The binder covers a small patch of glutathione peroxidase where a helical surface runs alongside a strand. Leucine, isoleucine, valine and glycine make up the nonpolar part of the patch, and lysines, aspartates and an arginine supply its charges. All structures and outcomes here are computed, and none has been checked by experiment.

Target sequence: MLAHGARAFRTNSRFFLPFTLFSSSANAQSSNPSARQLREMSVKNRVESTISENKVVVFSKSYCPYCRRAKSLFATEFPETEVTVVELDEDSEGSDIQAYLAQKTGQSTVPNIFINQKHIGGSDDLAGLNRVGGVKKLLL

Starting binder: DNEDEELRLYMLAARIVSKLDELIGSSASPGKEKKEYREYKKEMLKIAEQIDKLSEEEMEELIEDFEDRIYDLKKIAKEMKRKERKRKR

Here is the predicted structure of the unmutated complex.
Amino acid sequence: MLAHGARAFRTNSRFFLPFTLFSSSANAQSSNPSARQLREMSVKNRVESTISENKVVVFSKSYCPYCRRAKSLFATEFPETEVTVVELDEDSEGSDIQAYLAQKTGQSTVPNIFINQKHIGGSDDLAGLNRVGGVKKLLL
Amino acid sequence: DNEDEELRLYMLAARIVSKLDELIGSSASPGKEKKEYREYKKEMLKIAEQIDKLSEEEMEELIEDFEDRIYDLKKIAKEMKRKERKRKR
Repeated sequence: MLAHGARAFRTNSRFFLPFTLFSSSANAQSSNPSARQLREMSVKNRVESTISENKVVVFSKSYCPYCRRAKSLFATEFPETEVTVVELDEDSEGSDIQAYLAQKTGQSTVPNIFINQKHIGGSDDLAGLNRVGGVKKLLL
Repeated sequence: DNEDEELRLYMLAARIVSKLDELIGSSASPGKEKKEYREYKKEMLKIAEQIDKLSEEEMEELIEDFEDRIYDLKKIAKEMKRKERKRKR
């Protein structure tokens, strides 16, 4: 006379708690992401989308002279090019973004510049690339 | 891929040009040597204009060539700075 009993059984055939539930937890070996890992994945996705969806991306800090120099180069010599600027010091995820960029590129500093999804580097790298015609080539 | 090697070549060319500018601006460089560095810089700019027309094999060979040039220019710059220090002391 068990048919009406527990709701737990109702789905009894499917959910009769398989012995796996009483077995030792594999949570230590589980790939279940922590809250930190979920945040890191969210930041990774945001950064990769920003790079993939925009021709020129400058990860920047608003007070940084090298960052201003990089932005000025684009504004002066490539005024028709849309430049996407992410000011890390004004962004709630800024430090997480910078940490991800360091992992992705090996560069922990700003400005951190991407053109056509390619990592250019910092302000000096951009200026050098511009001197040899490489910036114009990448923008075409 | 080919585009990554192409970018690397532009970046290496930029490093060579930067080192040449150092040598051109150095007080220890005689005017005759500065003229040679300026001609070298012109050559590098001409090569850079052709980078996007190179085959993958040509790009690989040029990368090695540019890396060798950077090594040589670093040696020259180091010796120049040593001579500058000796002259002042």

In the starting model, the binder's first helix lays L7, Y10, M11 and A14 across the patch, while its E3 and D4 form salt bridges with target K118. The second helix contributes L45, against target V132, and D52, paired with target K137. All mutations are in the binder.

The first mutant, L7->R/A14->D, replaces a leucine that rests on target K118, I120 and L129 and an alanine that meets target G128 and V132. It is predicted to be very harmful relative to the starting design. No reliable pose emerges, plausibly because charges are costly to bury on these largely nonpolar surfaces, though the two mutations cannot be judged separately.

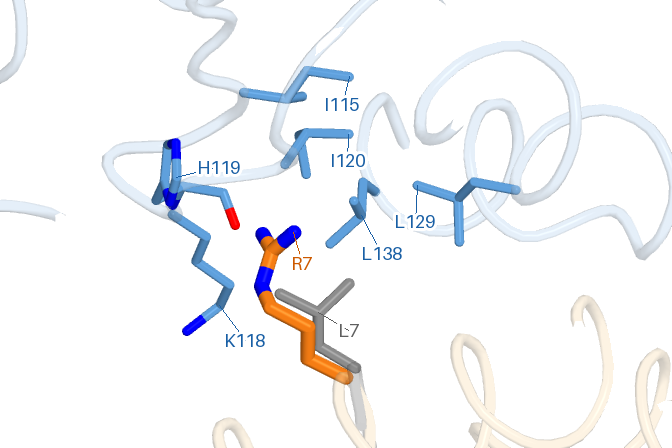
L7->R overlaid on the earlier pose near target K118, I120 and L129, with the old side chain gray, the new one orange and target residues blue. Dashes in these pictures mark polar contacts in a single prediction; the description keeps to bonds found in a majority of the models.

Y10->S/M11->I changes the tyrosine lying against target L129, V132, G134 and K137, along with the methionine on target D125 and L129. The mutant badly underperforms the start in silico. Its placement is uncertain. Serine gives up the broad face of the ring, and branched isoleucine may not reach where methionine does.

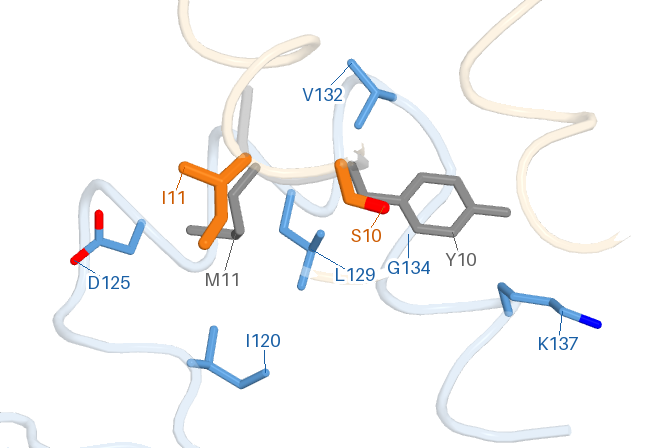
Y10->S/M11->I on the earlier pose, with target D125, L129, V132 and K137.

In M11->S/D21->G, the same methionine is exchanged together with an aspartate that only grazes target R131. This pair is expected to hurt a great deal. The model finds no convincing arrangement, perhaps because serine removes nonpolar contact while glycine loosens the helix.

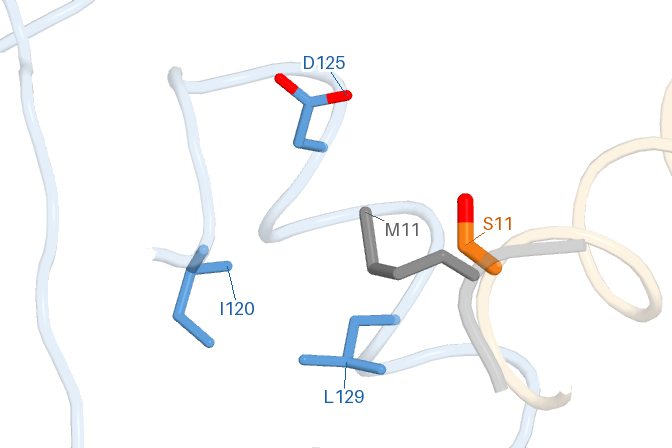
M11->S on the earlier pose, beside target I120, D125 and L129.

A13->W puts tryptophan in place of an alanine that lightly brushes target V132. The mutation is predicted to be strongly deleterious. The binder has no dependable pose, which suggests that there is too little room here for so large a ring.

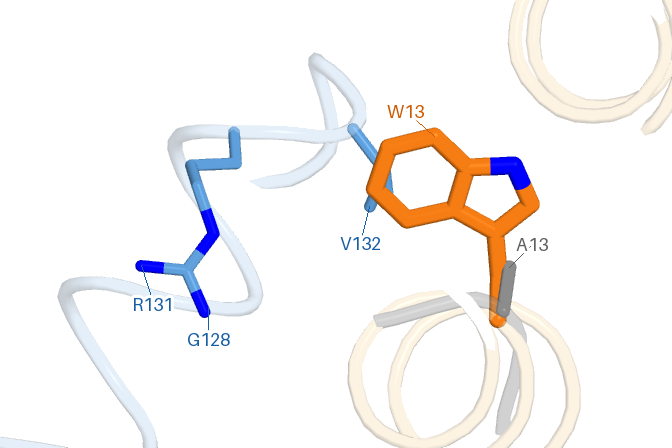
A13->W on the earlier pose, near target G128, R131 and V132.

D21->H alters only the aspartate at the fringe of target R131. It is predicted to impair binding severely. Histidine makes no lasting contact with the target. Losing a negative charge near the arginine may matter, but the faint original contact does not explain an effect this large.

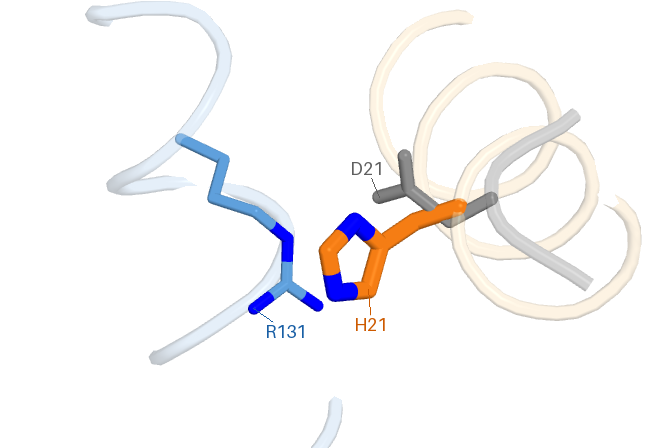
D21->H and target R131.

A14->V/L45->E involves both helices: the alanine sits against target G128 and V132, and the leucine also leans on V132. The mutant underperforms the start by a wide margin in silico. With no trustworthy pose, the cause is a guess. Valine may crowd the close approach to the glycine, or glutamate may be a poor neighbour for the target's valine.

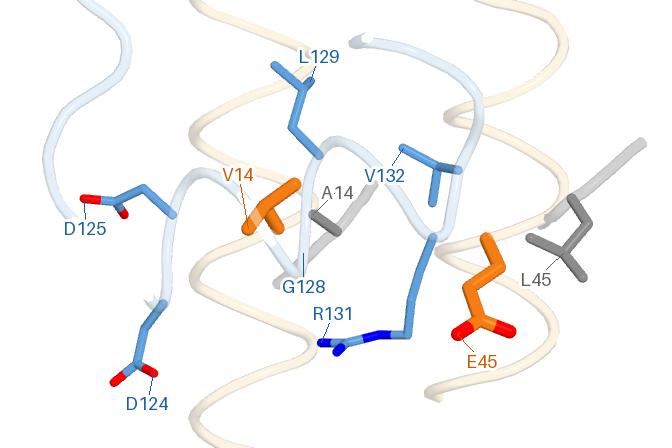
A14->V/L45->E with target G128, L129, R131 and V132.

L7->M/L45->A exchanges two leucines, one on target K118, I120 and L129 and the other on target V132. The combination is predicted to be highly harmful, so the start remains the best design so far. The mutant cannot be placed with confidence. Both replacements are nonpolar, so size and shape probably matter at one or both sites.

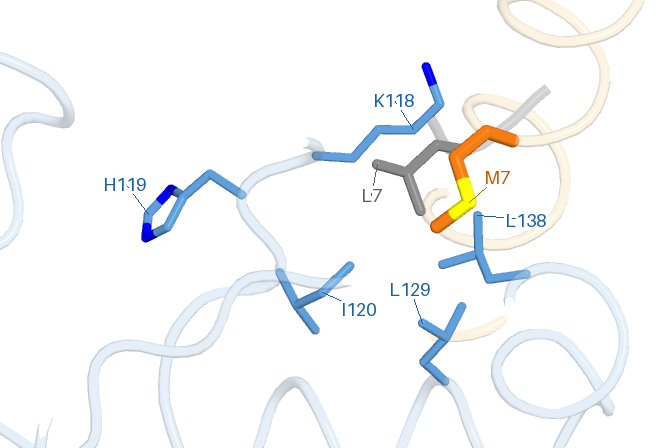
L7->M among target K118, I120, L129 and L138.

M11->F/K41->L replaces the methionine on target D125 and L129 and a second-helix lysine that has no stable contact with the target. This mutant is predicted to improve binding and becomes the best design so far. F11 lies on target I120 and L129, and L41 meets target R131. Elsewhere, binder E6 pairs with target K137, L7 reaches target L138, and Y10 reaches target G133. The salt bridge from E3 to target K118 goes, as do the contacts of Y10 with target L129 and A14 with target V132. The ring may fill the nonpolar patch better, and leucine may suit the arginine's hydrocarbon stem, but neither can take sole credit. Both mutations carry forward.

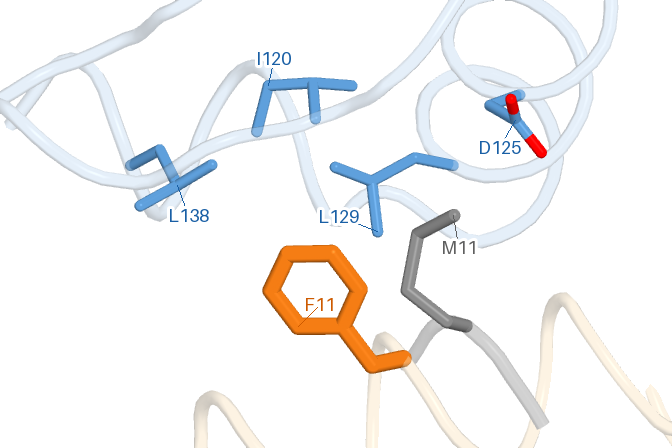
M11->F with target I120, D125, L129 and L138.

K53->S shortens a second-helix lysine that does not consistently touch the target. It is predicted to be neutral and is not kept. Serine makes no steady contact either, so the position probably contributes little to the interface.

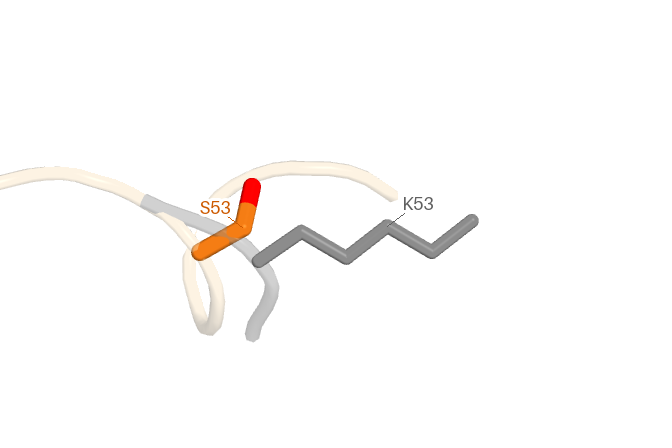
K53->S, with no target residue near enough to draw.

A48->I enlarges a second-helix alanine that rests on target V132. The change is expected to hurt. Isoleucine still touches V132, and binder V17 now does too, but L41 loses target R131. The added bulk may disturb how the neighbouring side chains sit.

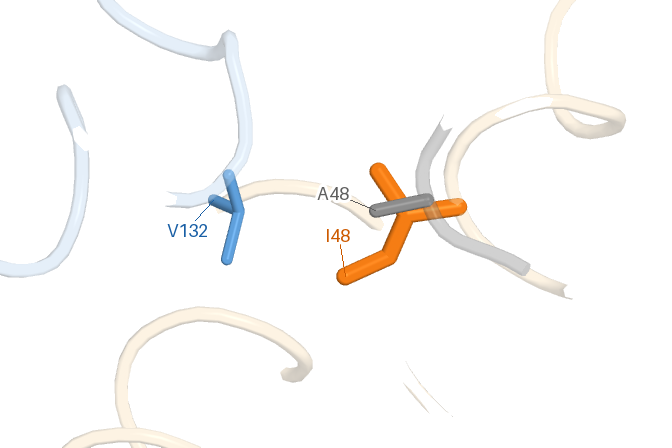
A48->I beside target V132.

L7->K/Y10->L replaces the leucine now on target K118 and L138 and the tyrosine spanning target V132, G133, G134 and K137. Against the best design so far, it is predicted to be severely deleterious. No credible pose results. The new lysine may be repelled by the target's lysines, and leucine may cover less surface than the flat ring.

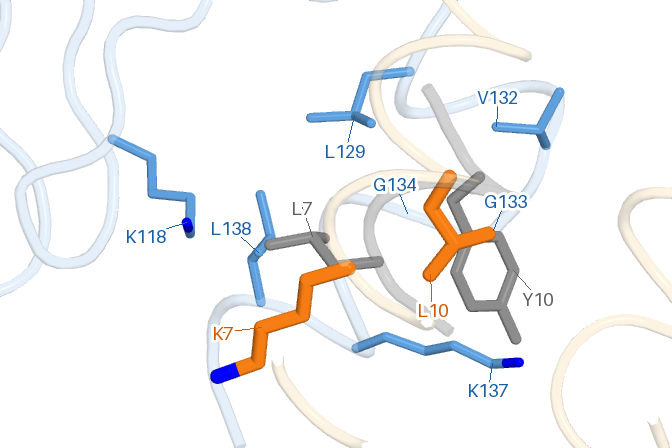
L7->K/Y10->L with target K118, V132, G133, G134, K137 and L138.

S18->V changes a first-helix serine with no persistent target contact. The mutant outperforms the best design so far in silico and takes its place. V18 just brushes target D124, D125 and G128, while binder F11 gains a contact with target L138. Since the valine's own contacts are light, the benefit may come from subtly better seating of the helix. V18 is carried forward with F11 and L41.

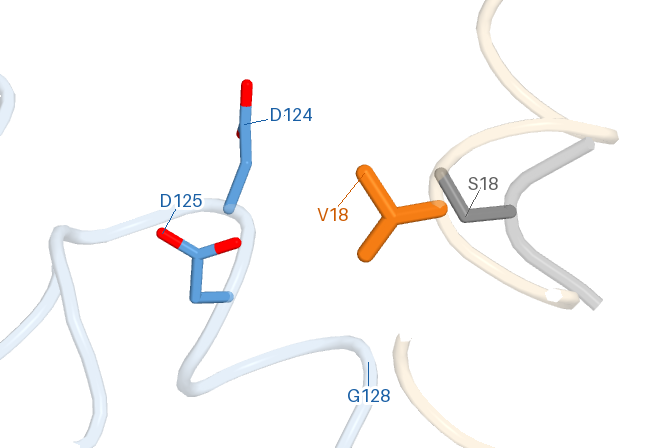
S18->V near target D124, D125 and G128.

R8->E/A48->G reverses the charge of an arginine with no regular target partner and removes the methyl group resting on target V132. It is predicted to be harmful. The pose shifts: G48 only skims V132, binder I47 comes to lie against it, and V17 loses target R131. E8 finds no steady partner. Glycine may weaken both the packing and the helix, although the charge reversal could also contribute.

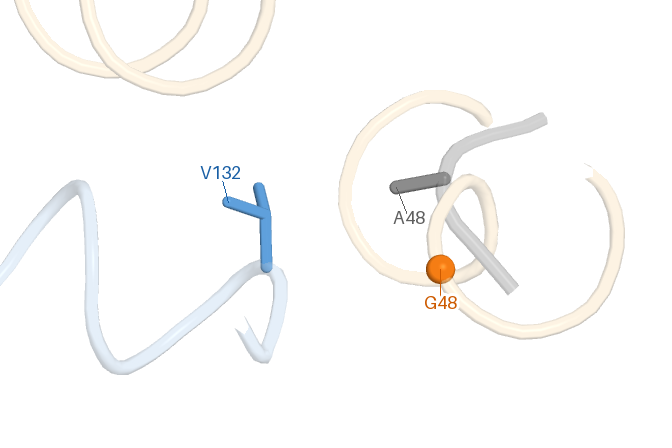
A48->G and target V132, with the old binder overlaid on the new pose.

L7->Q/A13->F alters the leucine on target L138 and the alanine that now sits against target V132. The mutant underperforms heavily in silico. Both new side chains keep those partners, so the contacts alone do not explain the drop. Glutamine may be too polar for its site, and phenylalanine may be too bulky, as tryptophan seems to be.

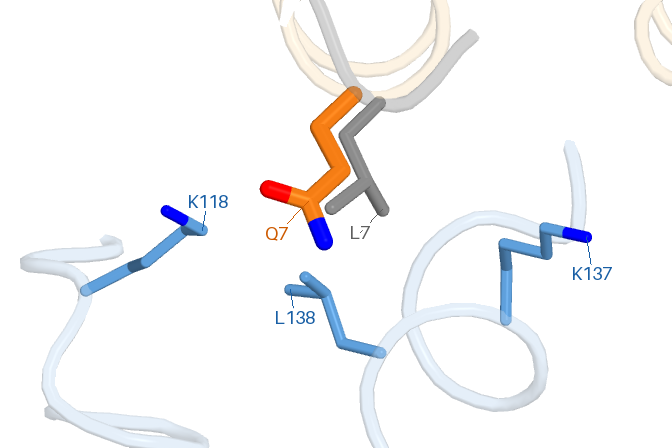
L7->Q with target K118, K137 and L138.

V17->I/L45->Y changes two residues that both lie against target R131 in the best design so far. It is predicted to impair binding greatly. I17 contacts target V132 instead, while Y45 stays on R131 and adds a hydrogen bond to it. The larger side chains may crowd this region at a cost that the new bond does not repay.

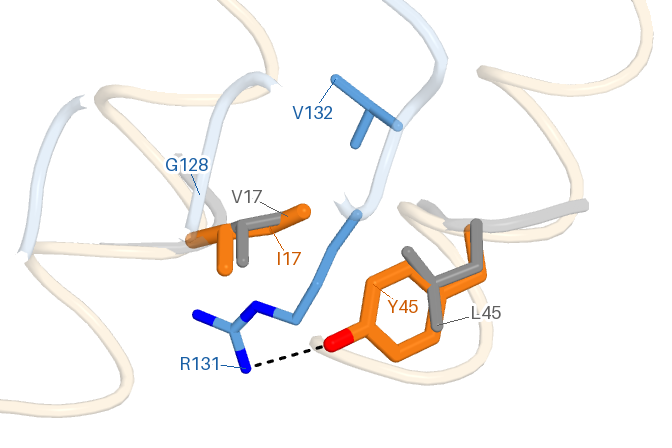
V17->I/L45->Y with target G128, R131 and V132.

L7->E/F11->Y replaces the leucine on target L138 and the phenylalanine on target I120, L129 and L138. The pair is expected to hurt badly. E7 keeps L138 and forms a salt bridge with target K118, but Y11 makes only glancing contact with target H119, I120 and L129. The hydroxyl probably suits this nonpolar site poorly, and an exposed salt bridge may be small compensation for lost packing.

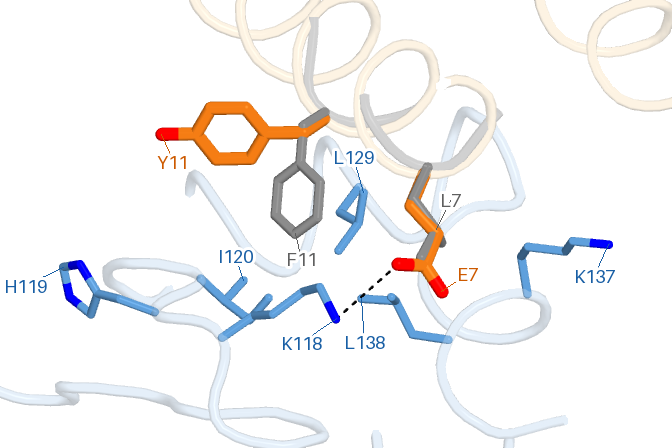
L7->E/F11->Y with target K118, H119, I120, L129 and L138.

E33->D shortens a second-helix glutamate that has no sustained contact with the target. It is predicted to be harmless but brings no gain and is not kept. Aspartate likewise has no steady partner and preserves the charge, which probably explains the unchanged result.

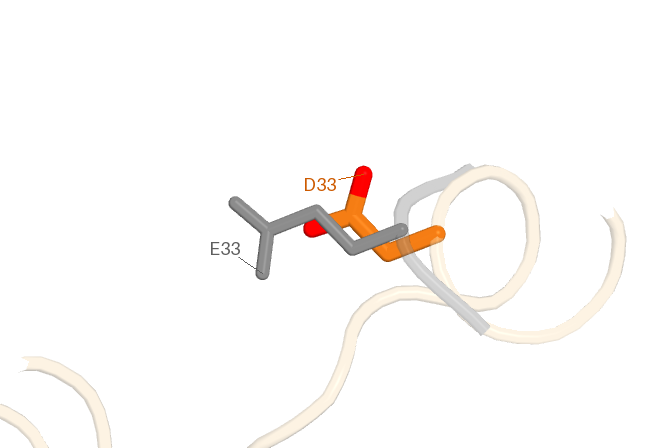
E33->D, with no target residue close enough to show.

The best design overall is M11->F/S18->V/K41->L. It far outperforms the start in silico, and its interface is predicted with confidence.

Final binder: DNEDEELRLYFLAARIVVKLDELIGSSASPGKEKKEYREYLKEMLKIAEQIDKLSEEEMEELIEDFEDRIYDLKKIAKEMKRKERKRKR

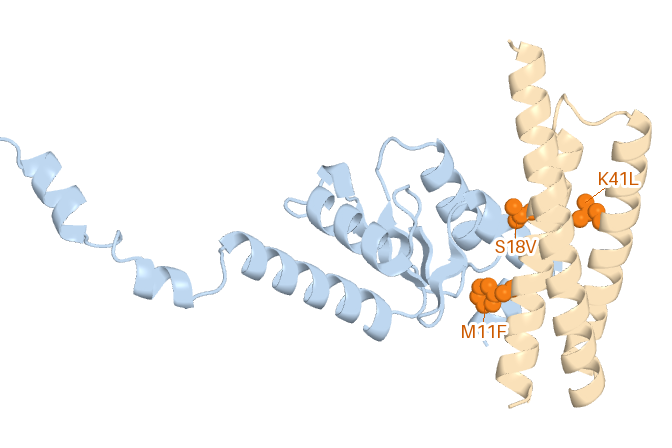
The final complex, with the target pale blue, the binder pale orange and side chains that differ from the start as orange spheres.

The predictions favor a binder whose first helix presents a closely fitted nonpolar face: leucine at position 7 on target L138, tyrosine at 10 across target V132, G133, G134 and K137, and phenylalanine at 11 on target I120, L129 and L138. Valine is preferred to serine at 18. Small side chains appear to suit the close approaches, with binder A13 and A48 against target V132 and A14 against target L129. Binder V17, L41 and L45 pack around target R131, and two acidic residues complete the modelled interface, D21 pairing with that arginine and E6 with target K137.

The predictions disfavor tryptophan at 13, isoleucine at 48 and histidine at 21, each tested alone. Paired mutations give less certain evidence against polar or charged residues at 7, 11, 14 and 45, loss of the ring at 10, glycine at 48, and resizing the side chains at 14, 17 and 45. In these models, preserving the nonpolar fit appears to matter more than adding a hydrogen bond or salt bridge.